The target was an HTH cro/C1-type domain-containing protein from Halobacillus.

Target sequence: MTSYFDDQVRKTIGRQIRNLRIELGLSQEELAFRVGIDRTYIGRIERGIANPKASLIYRMAYELKVEPAEIYVPIDEKPD

Starting antibody Fv, numbered sequentially along each chain: VH: QVQLQESGPGLVKPSQTLSLTCTVSGYSGTNVIRYNWIRQHPGKGLEWIGYINLLGITKYNPSLKSRVTISRDTSKNQFSLKLSSVTAADTAVYYCARREAADDYWGQGTLVTVSS VL: DVVMTQSPLSLPVTLGQPASISCRSSQSDLYSKSSIIVEWFQQRPGQSPRLLIYGNSNRASGVPDRFSGSGSGTDFTLKISRVEAEDVGVYYCYQMTQLPATFGQGTKLEIK

Predicted structure:
Amino acid sequence: MTSYFDDQVRKTIGRQIRNLRIELGLSQEELAFRVGIDRTYIGRIERGIANPKASLIYRMAYELKVEPAEIYVPIDEKPD
Amino acid sequence: QVQLQESGPGLVKPSQTLSLTCTVSGYSGTNVIRYNWIRQHPGKGLEWIGYINLLGITKYNPSLKSRVTISRDTSKNQFSLKLSSVTAADTAVYYCARREAADDYWGQGTLVTVSS
Amino acid sequence: DVVMTQSPLSLPVTLGQPASISCRSSQSDLYSKSSIIVEWFQQRPGQSPRLLIYGNSNRASGVPDRFSGSGSGTDFTLKISRVEAEDVGVYYCYQMTQLPATFGQGTKLEIK
Repeated sequence: MTSYFDDQVRKTIGRQIRNLRIELGLSQEELAFRVGIDRTYIGRIERGIANPKASLIYRMAYELKVEPAEIYVPIDEKPD
Repeated sequence: QVQLQESGPGLVKPSQTLSLTCTVSGYSGTNVIRYNWIRQHPGKGLEWIGYINLLGITKYNPSLKSRVTISRDTSKNQFSLKLSSVTAADTAVYYCARREAADDYWGQGTLVTVSS
Repeated sequence: DVVMTQSPLSLPVTLGQPASISCRSSQSDLYSKSSIIVEWFQQRPGQSPRLLIYGNSNRASGVPDRFSGSGSGTDFTLKISRVEAEDVGVYYCYQMTQLPATFGQGTKLEIK
């Protein structure tokens, strides 16, 4: 497992979480409050810097009003 | 421009299956989350029927119970509604709709009348 | 089900005057106890619904700034600072925080 692959996974998941949050019209602060984590950590997740645990993904899916599977979209081979 | 257009029969007999298709045209980003069906009874408000997402996961209004099926044909950029065992109470304007954050897309609606 | 209750159901307004529509949900979020997330739609006569507000207070694309949304918990408000003739129609609040997604009964705005 390479750092490039892990980076693409984090970025794919982070982008999806950001898109789902924006769909609802929530700020990062509002999502962080609902999930019970720090706003800065939401930001790091969305930028693909942090690697959230599965339990956190489930809590985020609940607050984003989606199934957890909707966060785990196919890896986008075209960055950005 | 993204556009949605409902199509299907405008008249359906009681006990039959109402079948509608929503055709999506124009370029769309990859972040579309849900395709919804919504209806409006004559002179009344809006009722959510259900949705299908990009993974094929469906959620339905329990008020329609097991009468509803929403499906998707990605090769044709279409999604469909089937409502079985219809009665006059199912007479309504049927809308398809989807959302991309601040952007909202609705079809123009199609009247379906359930009558003998 | 989350019931969305709008008030008033009929709203006659003089051109250029403000208008305010209330929406109350029957409950907050089931697990988190967070406020529900409300959207507002406008339906002009003979047209499809159009999103005005999402995420309680964000204006949708192309919506004039005379429209604003506010509220939290179970109490939400749509305001129009100065009503124009083109604002005639029915306004709906909506939630998808808890399925099934539900609309309010609608508020018919008319120019008197």

All structures and binding effects were predicted by computation, and none was measured experimentally.

The first variant combined light-chain Y31A (CDR-L1), Y54S (framework) and N58I (CDR-L2), and scored below the starting design. A31 barely reached target Y62, which the tyrosine had lain against and hydrogen-bonded through its backbone. S54 lost contact with target G25, and I58 touched G25 without the asparagine's hydrogen bond. The pose shifted, and no single loss could be blamed.

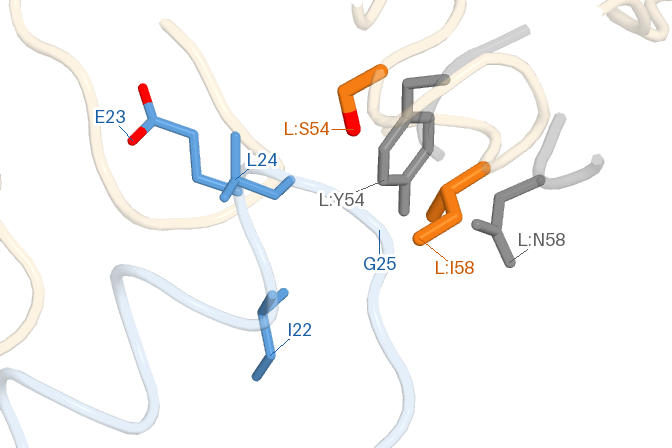
Light-chain Y54S and N58I beside target I22 to G25, with old side chains gray, new ones orange and target residues blue. Only one of the repeated predictions is pictured each time, with dashes for its possible hydrogen bonds; the discussion ignores those that don't recur across predictions.

Heavy-chain R99Q, in CDR-H3, sharply decreased predicted affinity. The arginine had formed a salt bridge with target E23 and a hydrogen bond to its backbone. Glutamine offered only a neutral hydrogen bond, and the pose moved, suggesting that positive charge here helped position the binder.

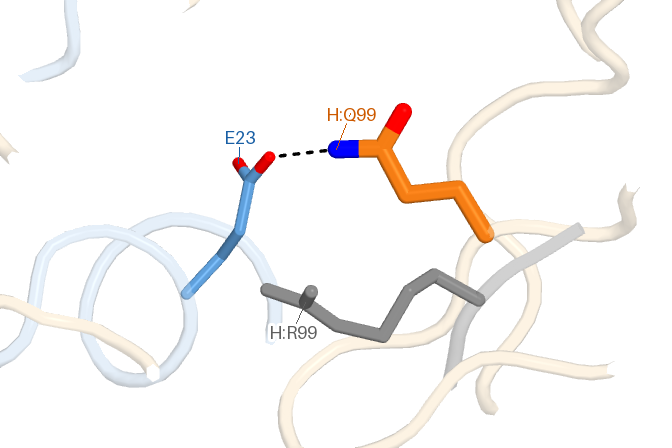
Heavy-chain R99Q and target E23, with the old binder laid onto the new pose.

With heavy-chain N53L in CDR-H2, the variant scored far below the starting design. The asparagine had hydrogen-bonded to target E70, which a leucine side chain cannot do. The complex could not be modelled reliably, so this explanation remained tentative.

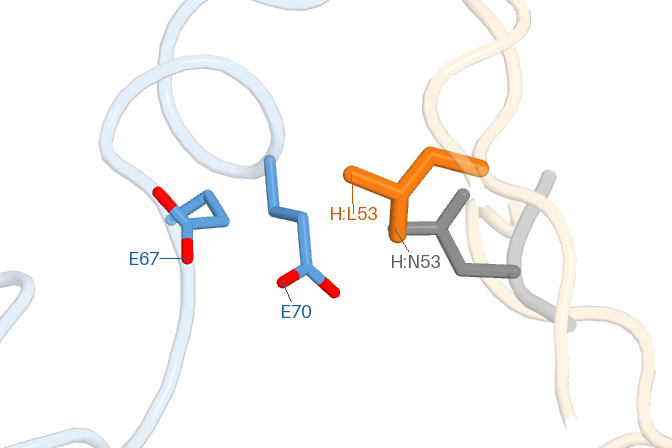
Heavy-chain N53L near target E67 and E70.

Heavy-chain L55S, also in CDR-H2, greatly increased predicted affinity. Leucine had rested on target A69 and E70, whereas serine hydrogen-bonded to the backbone of A69 and Y72, where a helix gives way to a loop. A small hydroxyl probably suited these exposed backbone groups better. The pose shifted, pairing heavy-chain R34 with target E23, and this variant became the working design.

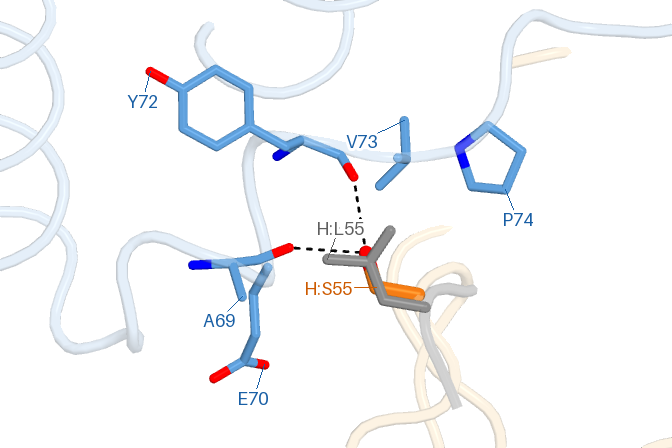
Heavy-chain L55S among target A69, E70, Y72, V73 and P74, with the old binder laid onto the new pose.

Heavy-chain A101V (CDR-H3), together with light-chain I37V (CDR-L1) and Q98R (CDR-L3), was expected to give a weaker binder than the working design. V101 still met target N19 and I22, V37 still met target L24, and position 98 had no persistent partner before or after. Heavy-chain I33 lost contact with target L20, but the contacts gave no clear cause.

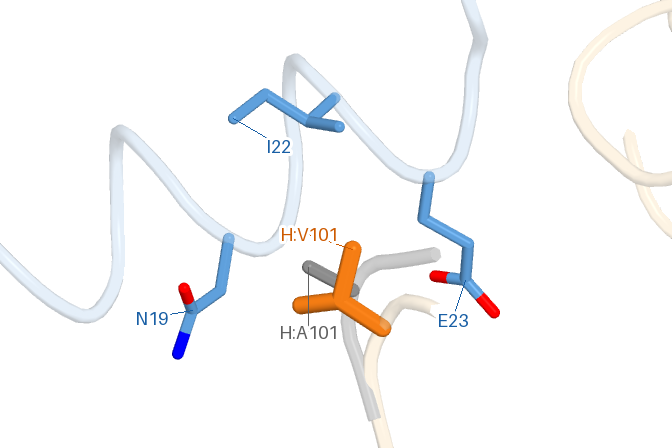
Heavy-chain A101V beside target N19, I22 and E23.

A variant carrying heavy-chain N53F and I57S (CDR-H2) and light-chain K33P (CDR-L1) scored far below the working design. F53 lay against target V66 and E70, and P33 reached target F33, but S57 gave up most of the isoleucine's contact with target A69 and E70. The pose shifted and heavy-chain Y51 lost its hydrogen bond to E70, so disruption around this glutamate may have outweighed the new contacts.

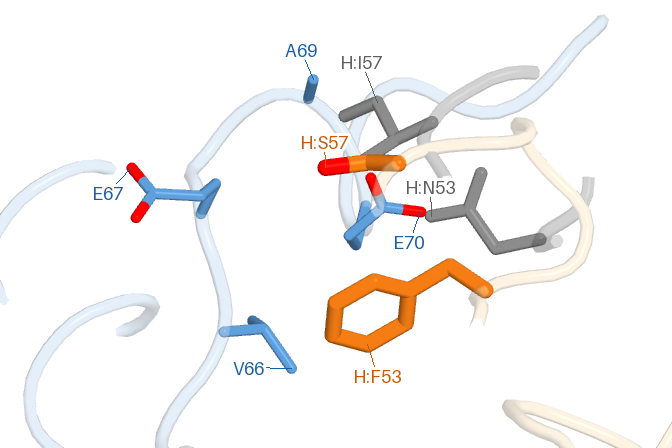
Heavy-chain N53F and I57S near target V66, E67, A69 and E70.

Heavy-chain T30D and I33L (CDR-H1) with light-chain Y54R (framework) left predicted affinity essentially unchanged. D30 replaced a hydrogen bond to target R15 with a salt bridge, and L33 covered target N19, L20 and E23 as isoleucine had. R54 kept contact with E23 but not with target I22. Gains and losses may have cancelled, and the mutations were not retained.

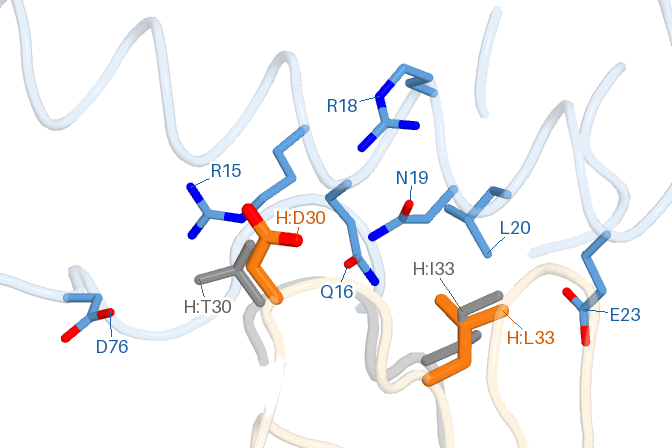
Heavy-chain T30D and I33L with target R15, Q16, R18, N19, L20, E23 and D76.

Light-chain I37V (CDR-L1), M96R and P100S (both CDR-L3) together increased predicted affinity. Methionine had only grazed target E23, whereas R96 formed a salt bridge with it, taking over from heavy-chain R99, and hydrogen-bonded to the backbone of target K65. V37 touched K65 as well as target L24, while position 100 stayed clear of the target. Light-chain D29 also formed a salt bridge with K65. The arginine was a plausible contributor, although it was not tested alone. All three mutations entered the working design.

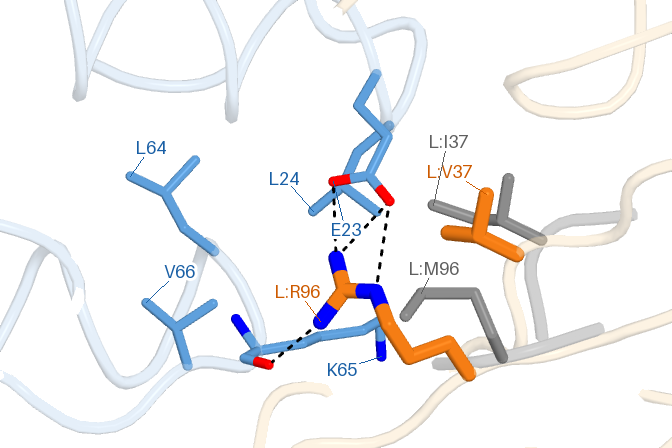
Light-chain M96R and I37V with target E23, L24, L64, K65 and V66.

The heavy-chain Y35N variant, altered in CDR-H1, scored below the working design. The tyrosine's hydrogen bond to target D80 disappeared, and asparagine found no lasting partner. The pose also shifted, taking heavy-chain I33 off target N19 and L20, which may have mattered more than the lost bond.

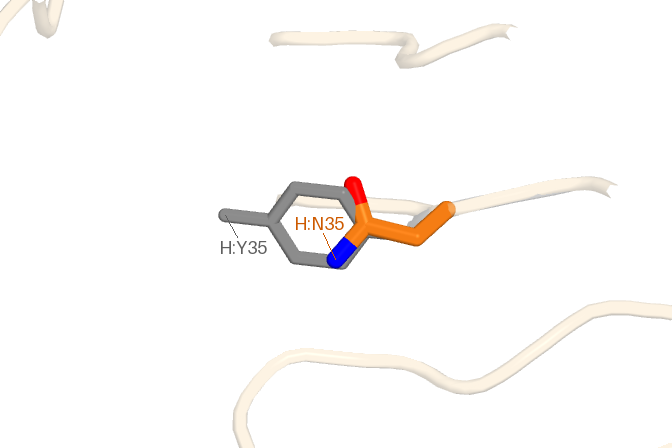
Heavy-chain Y35N, with the old binder laid onto the new pose and no target residue close enough to draw.

Heavy-chain R34E (CDR-H1) and Y51L (CDR-H2) with light-chain G55K (CDR-L2) were expected to produce a much weaker binder. R34E reversed the charge of a salt-bridge partner of target E23, Y51L removed the hydroxyl bonded to target E70, and G55K added a long side chain near target E23 to G25. Any of these could have been disruptive, but no dependable pose emerged to distinguish them.

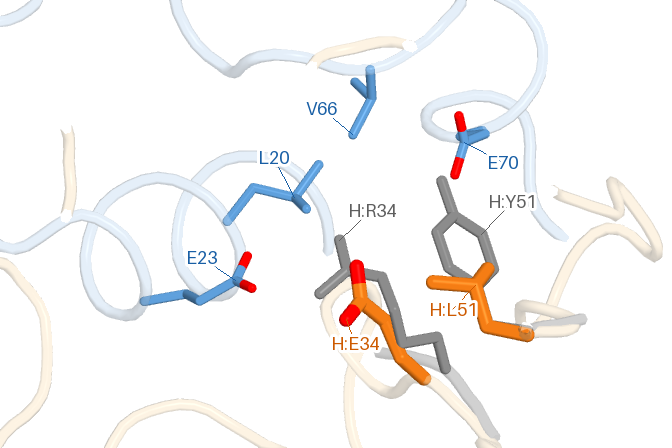
Heavy-chain R34E and Y51L near target L20, E23, V66 and E70, with the variant laid onto the earlier design's pose.

Predicted affinity fell steeply with heavy-chain R98L and R99Y (CDR-H3) plus light-chain G55S (CDR-L2). The arginines had only brushed target D80 and E23, respectively, and their replacements made no stable contact. S55 hydrogen-bonded to the backbone of target L24 and touched G25, but the pose shifted and heavy-chain Y51 lost its bond to target E70. The arginines may have supported loop shape or attracted the acidic surface from a distance.

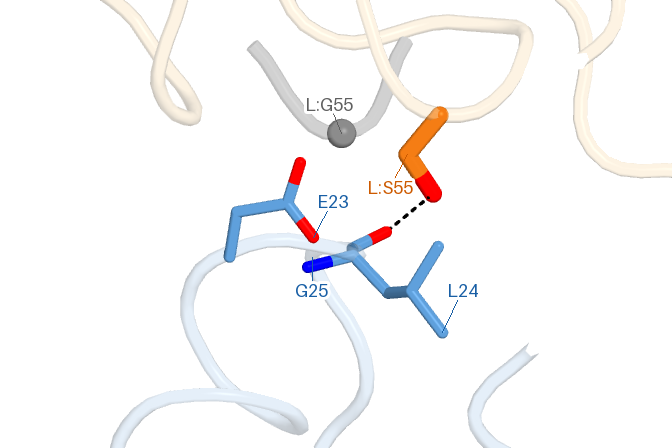
Light-chain G55S beside target E23, L24 and G25.

Heavy-chain N53L and L54I (CDR-H2), combined with the light-chain reversion V37I (CDR-L1), scored far below the working design. L53 still touched target E70, and I54 met target P74 instead of V73. I37 kept target L24 but exchanged K65 for target L26 and R34. Heavy-chain S55 lost its hydrogen bonds to the target backbone, suggesting that it depended on its neighbours in the loop.

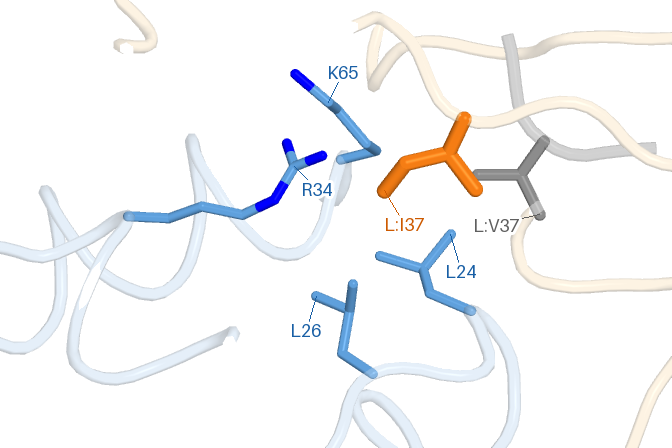
Light-chain V37I with target L24, L26, R34 and K65.

Heavy-chain Y35S, in CDR-H1, scored level with the working design and was not retained. Like asparagine, serine lost the hydrogen bond to target D80, but this time the pose held. The bond therefore appeared dispensable, and the contacts did not reveal why only asparagine moved the binder.

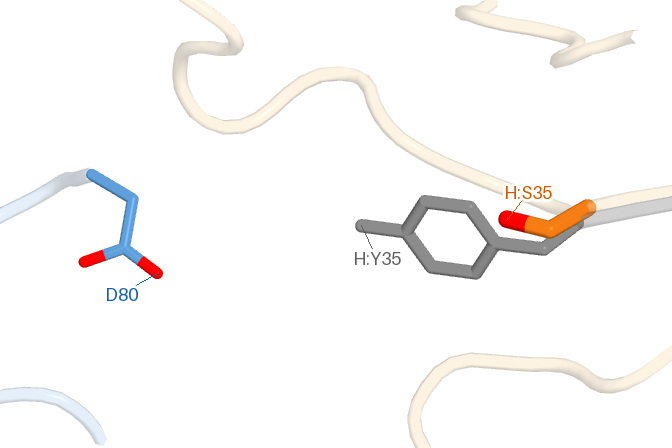
Heavy-chain Y35S and target D80.

Predicted affinity decreased with heavy-chain T30S (CDR-H1) and R99T (CDR-H3) plus light-chain S32R (CDR-L1). S30 preserved the contacts with target R15 and N19, and T99, like the arginine, scarcely reached target E23. R32 still contacted target Y62 but brought positive charge close to target K65. That repulsion, the removal of R99 or the loss of the bond between heavy-chain Y51 and target E70 could have contributed.

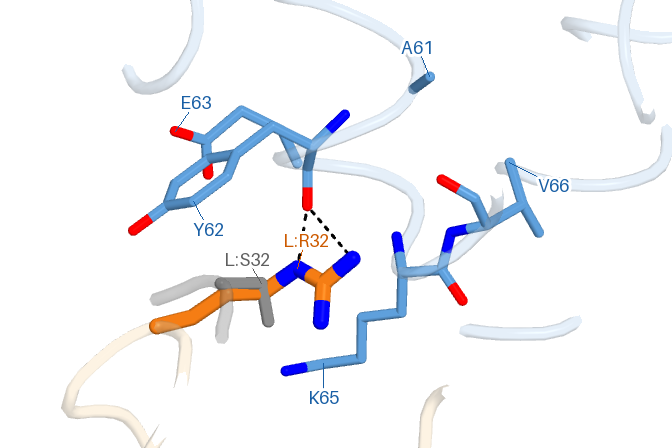
Light-chain S32R with target A61, Y62, E63, K65 and V66.

Light-chain Q98D, in CDR-L3, made no appreciable difference to predicted affinity and was not carried forward. Aspartate stayed against target K65 and V66 but lost the glutamine's hydrogen bond to the V66 backbone. It formed no salt bridge with K65, and the one from light-chain D29 disappeared, so the added charge brought no evident benefit.

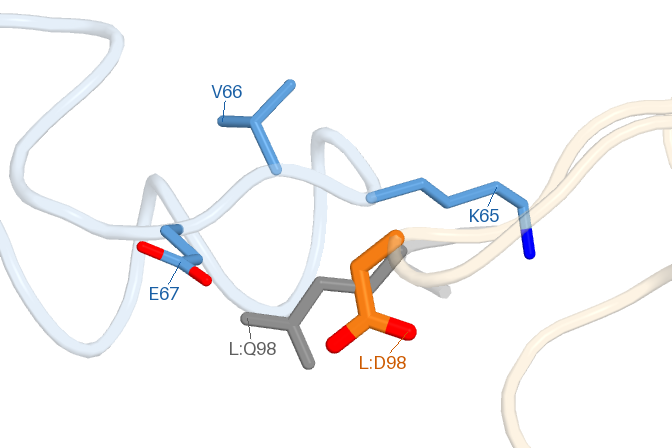
Light-chain Q98D beside target K65, V66 and E67.

The heavy-chain I57L variant, altered in CDR-H2, was expected to bind about as well as the working design, which was kept. Leucine preserved the contacts with target A69 and E70 and also reached E67. Either branched aliphatic side chain seemed to suit this surface.

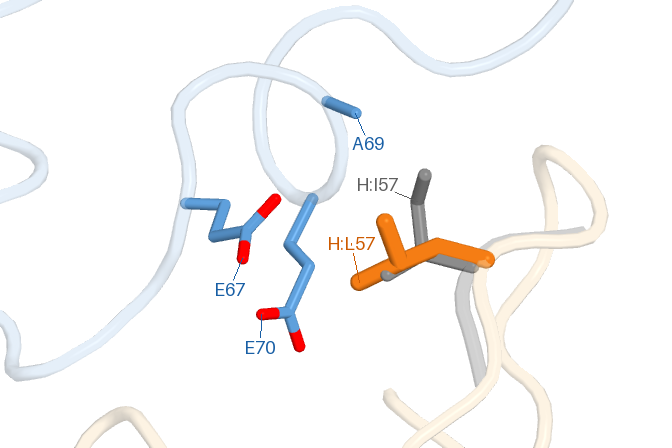
Heavy-chain I57L against target E67, A69 and E70.

Heavy-chain S28E (CDR-H1) and A101F (CDR-H3) with light-chain K33Q (CDR-L1) scored below the working design. Positions 28 and 33 lost only marginal contacts, with target P79 and E63 respectively. F101 lay against target N19, I22 and E23 but lacked the alanine's backbone-to-backbone hydrogen bond with E23. The pose shifted and heavy-chain I33 left target N19 and L20, possibly because the ring was too bulky.

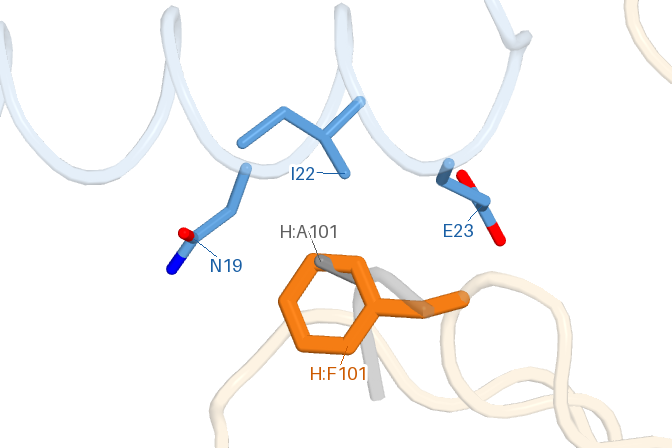
Heavy-chain A101F beside target N19, I22 and E23.

The best design overall carried heavy-chain L55S and light-chain I37V, M96R and P100S. It scored far above the starting design, and its interface was predicted with confidence.

Final sequence: VH: QVQLQESGPGLVKPSQTLSLTCTVSGYSGTNVIRYNWIRQHPGKGLEWIGYINLSGITKYNPSLKSRVTISRDTSKNQFSLKLSSVTAADTAVYYCARREAADDYWGQGTLVTVSS VL: DVVMTQSPLSLPVTLGQPASISCRSSQSDLYSKSSIVVEWFQQRPGQSPRLLIYGNSNRASGVPDRFSGSGSGTDFTLKISRVEAEDVGVYYCYQRTQLSATFGQGTKLEIK

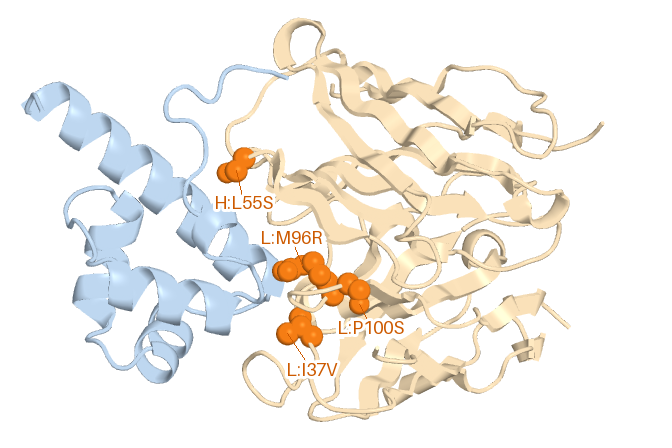
The final complex, with the target pale blue, the binder pale orange and side chains that differ from the start as orange spheres.

The predictions favored a binder that engaged both the target helix from R15 to L24 and the stretch from Y62 to V73. On the helix, they favored positive charge around E23, supplied by heavy-chain R34 and light-chain R96. Heavy-chain R99 also seemed worth keeping, since every variant that replaced it scored lower. An aliphatic side chain at heavy-chain 33 suited target N19 and L20, and alanine was preferred at heavy-chain 101, although larger residues were tried only in combination.

On the second stretch, the clearest single gain came from a small hydroxyl at heavy-chain 55 bonding to the backbone of target A69 and Y72. Target E70 was best served by tyrosine at heavy-chain 51, asparagine at 53 and isoleucine or leucine at 57. Heavy-chain K59 paired with target E67, and light-chain D29 with target K65, while the bond from heavy-chain Y35 to target D80 appeared optional. The predictions argued against hydrophobic residues at heavy-chain 53 and, less firmly because other mutations accompanied them, against an added acid facing target E23 or an arginine at light-chain 32 beside target K65.